# Tuning a nanobody against nucleoside diphosphate kinase

The target is nucleoside diphosphate kinase, an enzyme that moves a phosphate from nucleoside triphosphates to diphosphates.

Target sequence: MATERTYIMVKPDGVERRLTGEIIRRFENRGLTLVGLKMLIPTRETAEKHYAVHNTKPFFGELVDFVTSGPVVAMVWEGPDAVKLTRQMIGATKPADALPGTIRGDFTCDMLLNLIHGSDAPETAAEEIALWFGENGLAR

The binder is a 116-residue nanobody (VHH).

Starting sequence: QVQLVESGGGLVRTGGSLRLSCAASGSGIFIFVLKWYRQAPGLQREWIATIIRRRPNRYASSVEGRFTGSRENEETVYLYLNNLEPEDTAVYYCEVFSPREEESYWGQGTQVTVSS

Folding the sequences together gives this model.
Amino acid sequence: MATERTYIMVKPDGVERRLTGEIIRRFENRGLTLVGLKMLIPTRETAEKHYAVHNTKPFFGELVDFVTSGPVVAMVWEGPDAVKLTRQMIGATKPADALPGTIRGDFTCDMLLNLIHGSDAPETAAEEIALWFGENGLAR
Amino acid sequence: QVQLVESGGGLVRTGGSLRLSCAASGSGIFIFVLKWYRQAPGLQREWIATIIRRRPNRYASSVEGRFTGSRENEETVYLYLNNLEPEDTAVYYCEVFSPREEESYWGQGTQVTVSS
């Protein structure tokens, strides 16, 4: 069976833009299965672990400050190639590269807004799911 | 591009007050975290306040209790400077980080001068 799980998070800017429902709708319409969902204000400890690969970079503290600045919606989605599919649906990070039809391409041209996180690889997804949801946080 | 403009600086007597503002230009700009810094002549830039949307603001110990940040709207943040002392004389800067670009944007600064 080739199904996999990915971690998705609506960031504080996406929540402020009230895009959580639209993001959920897009993933469900694509045929992905929602297996975990919660809204929280991240602790600094969790955010620091999430961004740990950047911990020596000058912007590390700024990333942590940003993601802890307000509520996020953490989610786990399941389906064939879910990591790749959801990243395609999210769209490129650079404004000029984010295609129409993607979440980033449809909802922002602003250089400050990023809206959403999706795991970049299956190994990363497993780590992020464990970090944000733990052993018993999923519904399936 | 995001451009930040500080304003509200000026000359004030010891014990006086000023309101600084930091305004971002650009359509659809949302400021979630904004930091205030200051730089006195001959010194390094010093962090003094962090204004965080939906969380308590944070202040350096040197200004806590005297300086208060507030948010006017999504694009404009204020810093109220109360009970000013000559040691507060500096150029004041605001900074906004773009998580998308992984870069910080800085304003040009506004001069605050506190006279005896």

Numbering runs sequentially along each chain, not by an antibody scheme. The site on the target combines helical residues, including P12, D13, E16, F59, E62, L63, D65, F66 and S69, with loops carrying T93, K94 and C109 through N114.

Every structure and binding change here is a computational prediction, not an experimental observation. Each design is built on, and compared with, the best one so far, which I call the baseline.

## 1. F97N

The F97N variant is predicted to engage the target less strongly than the baseline. In the binder's CDR3, F97 rests against target F59, E62 and L63. Asparagine keeps the first two but loses L63, and binder S98 and R100 give up hydrogen bonds to the target's loop backbone. A small polar amide is probably a poor match for this largely hydrophobic patch. F97 stays.

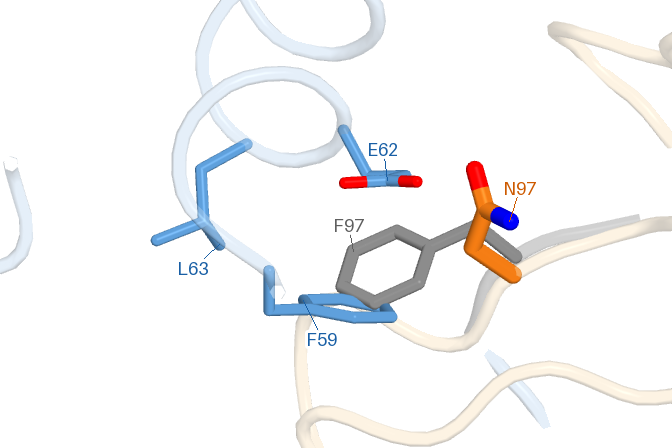
F97N beside target F59, E62 and L63, with the old side chain in gray, the new one in orange and target residues in blue. Only one of the repeated predictions is pictured each time, with dashes for its possible hydrogen bonds; the text follows the consensus of the predictions, so the two can differ.

## 2. F32G

Put simply, F32G makes the modelled binder stick less tightly. The CDR1 phenylalanine lies against target P12, D13, E16 and F66, whereas glycine makes no lasting contact. Removing the ring presumably leaves that surface uncovered, so the baseline keeps F32.

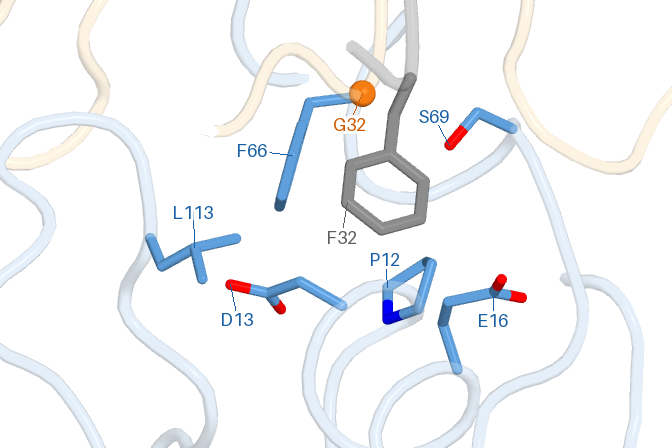
F32G with target P12, D13, E16, F66, S69 and L113.

## 3. F32W

With F32W, the predicted strength of binding grows. Tryptophan keeps all of phenylalanine's partners, reaches target L113 and hydrogen bonds to target S69. Nearby, binder G28 gains a backbone hydrogen bond with target M111, although binder F30 loses touch with target E16.

The likely advantage is that an indole offers both a broader face and an NH donor, which suits a hydrophobic surface with a polar edge. This design becomes the baseline.

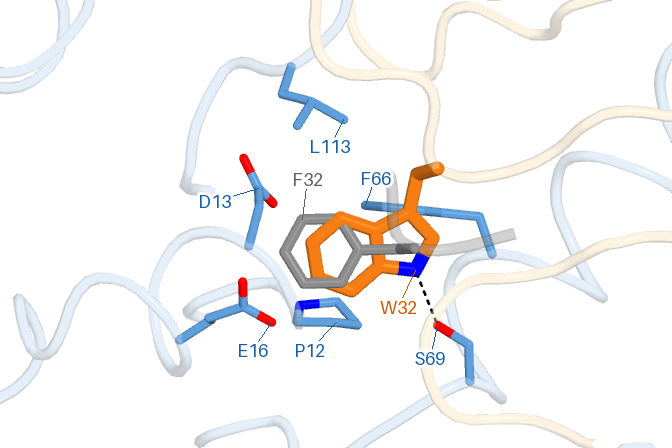
F32W with target P12, D13, E16, F66, S69 and L113.

## 4. Y105W

The Y105W variant is expected to bind more weakly. At this CDR3 position, either ring touches target L112, so the extra bulk finds no new partner. Meanwhile, V2 in the binder's framework loses its own contact with L112, which suggests crowding around that leucine. Y105 stays.

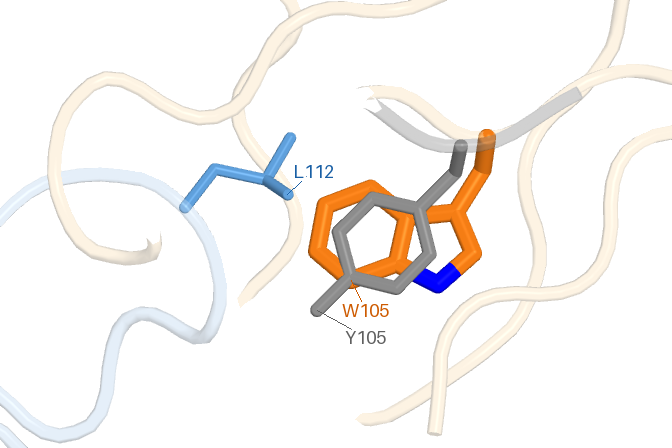
Y105W next to target L112.

## 5. S98L + R100Y

Bottom line on S98L + R100Y: poorer predicted binding. In CDR3, S98 touches target L112 and hydrogen bonds to its backbone, while leucine makes no stable contact. Binder R100 hydrogen bonds to the backbone of target T93, D110, L112 and L113. Tyrosine lies against target P95, L112 and L113 but makes none of those bonds.

Losing this polar network could explain the result, though the two changes can't be separated. Neither is kept.

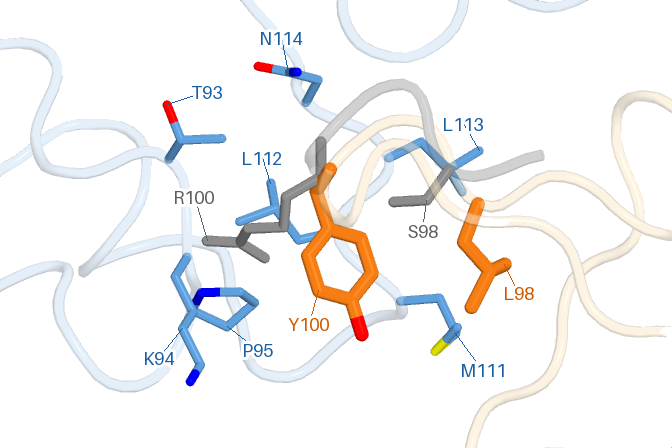
S98L + R100Y with target T93, K94, P95 and M111 through N114.

## 6. F97K

The F97K variant engages the target far less strongly than the baseline in the model. The CDR3 lysine gains a salt bridge with target E62 and a hydrogen bond to the backbone of target P58. However, it loses target L63, just as asparagine does, and binder K35 loses its salt bridge with target D65.

An acidic neighbor can make lysine look attractive, but the new charge pair apparently can't replace the ring's hydrophobic packing. The change is dropped.

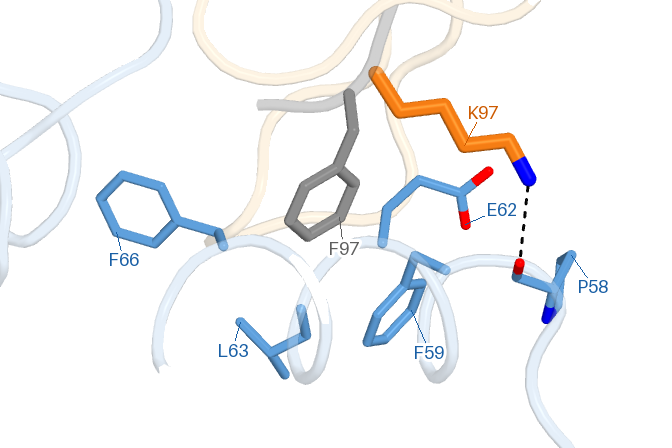
F97K with target P58, F59, E62, L63 and F66.

## 7. S98W

S98W is predicted to make the binder stick much less tightly. Tryptophan still touches target L112 but lacks serine's hydrogen bond to its backbone. Binder V2, G28 and P99 also lose contacts with target L112, M111 and L113, respectively. My reading is that a large ring here disturbs how the binder sits against the whole loop. S98 stays.

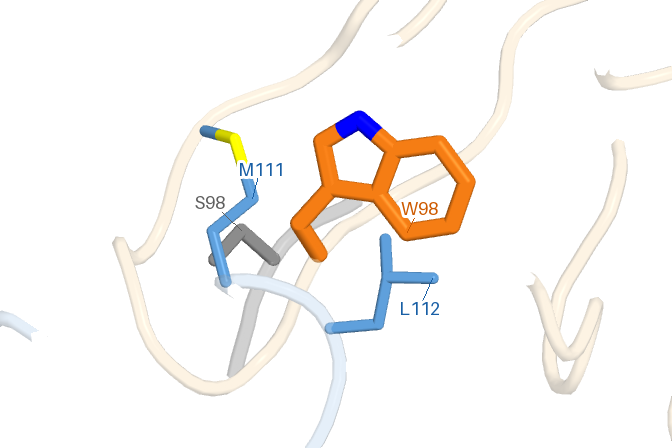
S98W beside target M111 and L112.

## 8. I52S

For I52S, computed binding strength shrinks. The CDR2 isoleucine leans on target D65, while serine has no persistent partner, and binder V33 loses contact with target F66. Even beside an acidic residue, a branched hydrophobic side chain may be useful for filling space and supporting neighbors. The baseline keeps I52.

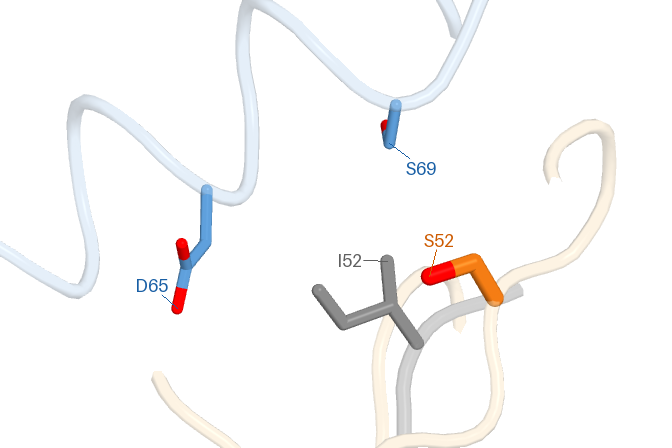
I52S near target D65 and S69.

## 9. W32H

All told, the W32H variant is predicted to bind more weakly. Histidine preserves the hydrogen bond to target S69 and the packing on target P12 and F66, but no longer reaches D13, E16 or L113. The hydrogen bond alone therefore seems insufficient. Together with the glycine and phenylalanine results, this points to ring area being important at this CDR1 position. W32 stays.

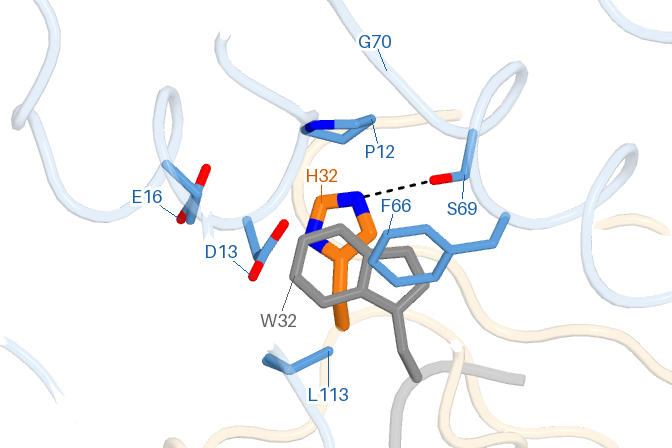
W32H with target P12, D13, E16, F66, S69, G70 and L113.

## 10. S98F

The prediction for S98F is poorer binding, though the drop is smaller than with tryptophan. Phenylalanine also touches target L112 without serine's hydrogen bond, and again binder V2 and P99 lose their contacts with the loop. Both single changes suggest that this CDR3 position suits a small polar side chain, so serine remains.

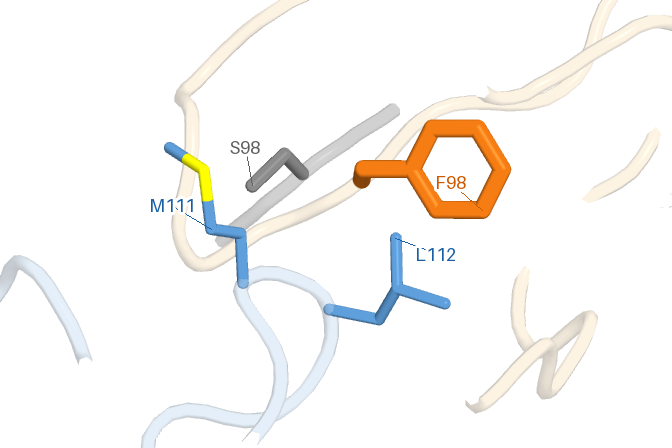
S98F beside target M111 and L112.

## 11. I52P + R100K

The I52P + R100K variant is modelled as engaging the target far less strongly than the baseline. In CDR2, proline touches target S69 instead of D65. In CDR3, lysine keeps the hydrogen bond to the backbone of target D110, but loses those to T93, L112 and L113.

Proline restricts the backbone, and lysine has fewer hydrogen bond donors than arginine. Either change or both could be responsible, and neither carries forward.

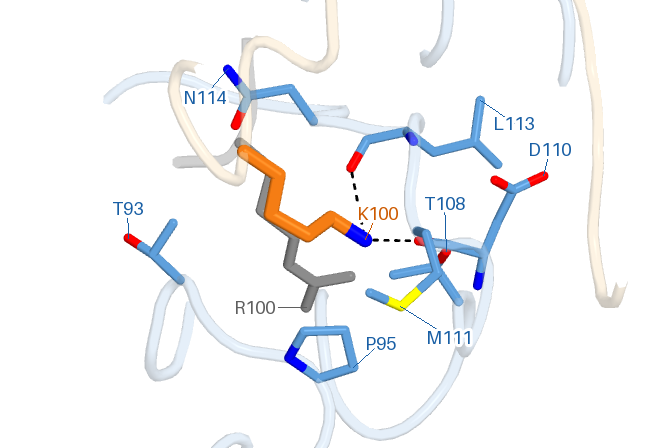
R100K with target T93, P95, T108, D110, M111, L113 and N114.

## 12. R55F

Put simply, R55F loosens the binder's predicted hold. The CDR2 arginine touches target S69, and phenylalanine keeps that contact while adding target I41 and G70. The contacts don't explain the loss, a useful reminder that touching more residues need not help. R55 stays.

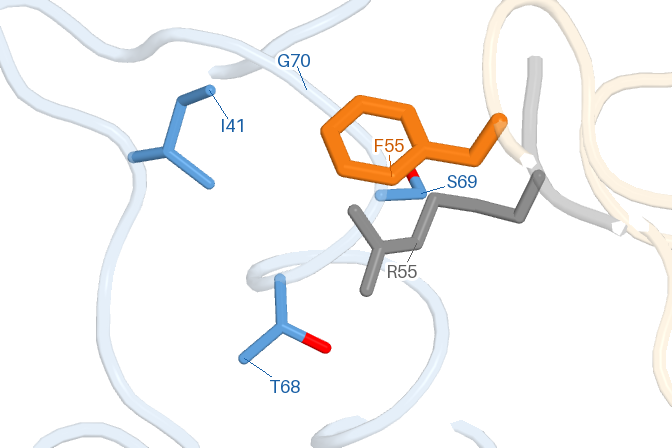
R55F with target I41, T68, S69 and G70.

## 13. R54N

For the R54N variant, predicted binding strength grows. The CDR2 arginine forms a salt bridge with target E16, and asparagine replaces it with a hydrogen bond to the same residue. No other contacts change, so the reason is uncertain. Binder R53 already pairs with E16, and a short neutral partner may fit beside it better than a second long, positive one. N54 joins W32 in the baseline.

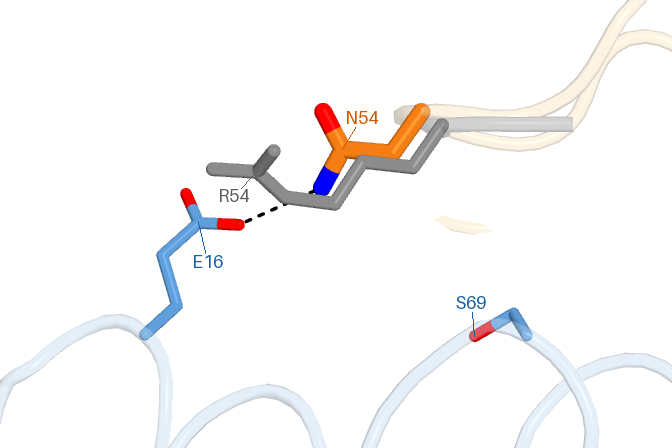
R54N near target E16 and S69.

## 14. F97N

On this baseline, the F97N variant is predicted to bind far more weakly. Asparagine again keeps target F59 and E62 and loses L63. Its backbone now hydrogen bonds to E62, but binder P99 and R100 lose packing against target L113 and L112, respectively. As with lysine, an added polar contact doesn't appear to make up for the missing ring. F97 is retained.

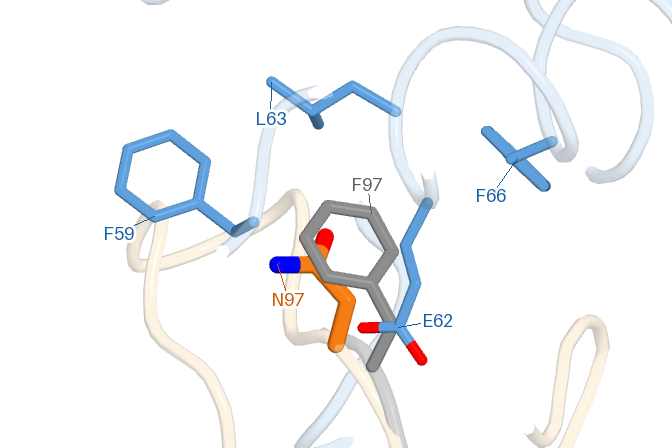
F97N with target F59, E62, L63 and F66.

## 15. I29A + R100A

Bottom line on I29A + R100A: improved predicted binding. In CDR1, I29 rests on target M111, whereas alanine only grazes target D110 and L112. In CDR3, A100 gives up arginine's hydrogen bonds to target T93, D110 and L113. It keeps the backbone-to-backbone bond with target L112 and still packs against L112, L113 and N114.

The lost contacts don't explain a gain, and neither change can be credited alone. Still, arginine's network is evidently dispensable here. The bond to L112, which both the tyrosine and lysine designs lack, may matter more. Both alanines are kept.

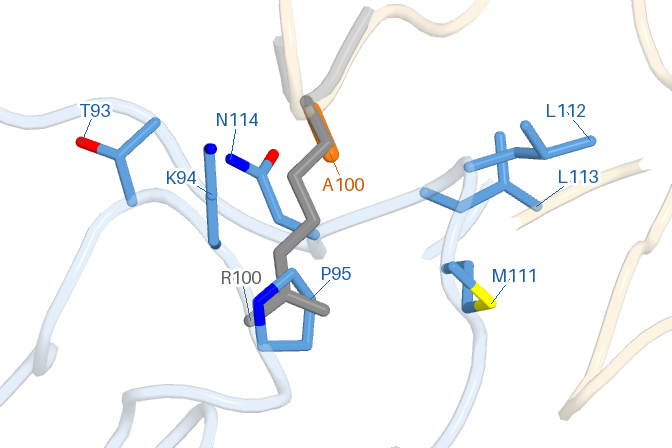
R100A with target T93, K94, P95 and M111 through N114.

## What this target wants from a binder

The best design overall is I29A + F32W + R54N + R100A. It is predicted to bind far more strongly than the start, with a confidently modelled interface.

Final sequence: QVQLVESGGGLVRTGGSLRLSCAASGSGAFIWVLKWYRQAPGLQREWIATIIRNRPNRYASSVEGRFTGSRENEETVYLYLNNLEPEDTAVYYCEVFSPAEEESYWGQGTQVTVSS

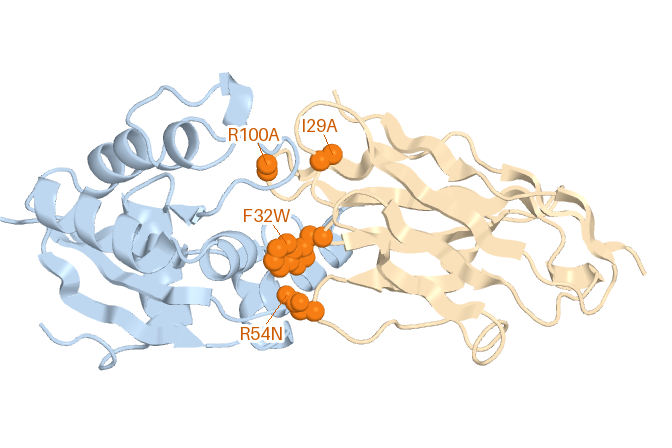
The final complex, with the target in pale blue, the binder in pale orange and the changed side chains as orange spheres.

The predictions favor two aromatic anchors on the binder. Position 32 does best with tryptophan, spanning target P12, F66 and L113 while hydrogen bonding to S69. Position 97 favors phenylalanine against target F59 and L63. Avoid smaller side chains at 32, and asparagine or lysine at 97.

Along the target's M111 to N114 loop, the models favor compact side chains and backbone hydrogen bonds: serine at binder 98 and, as a pair, alanines at 29 and 100. Avoid aromatic bulk at 98 and tryptophan in place of Y105.

Around the target's acidic residues, the final model pairs binder K35 with E62 and D65, and binder R53 with E16, though neither position is varied here. In CDR2, the predictions favor neutral asparagine at 54, isoleucine over serine at 52, and arginine over phenylalanine at 55.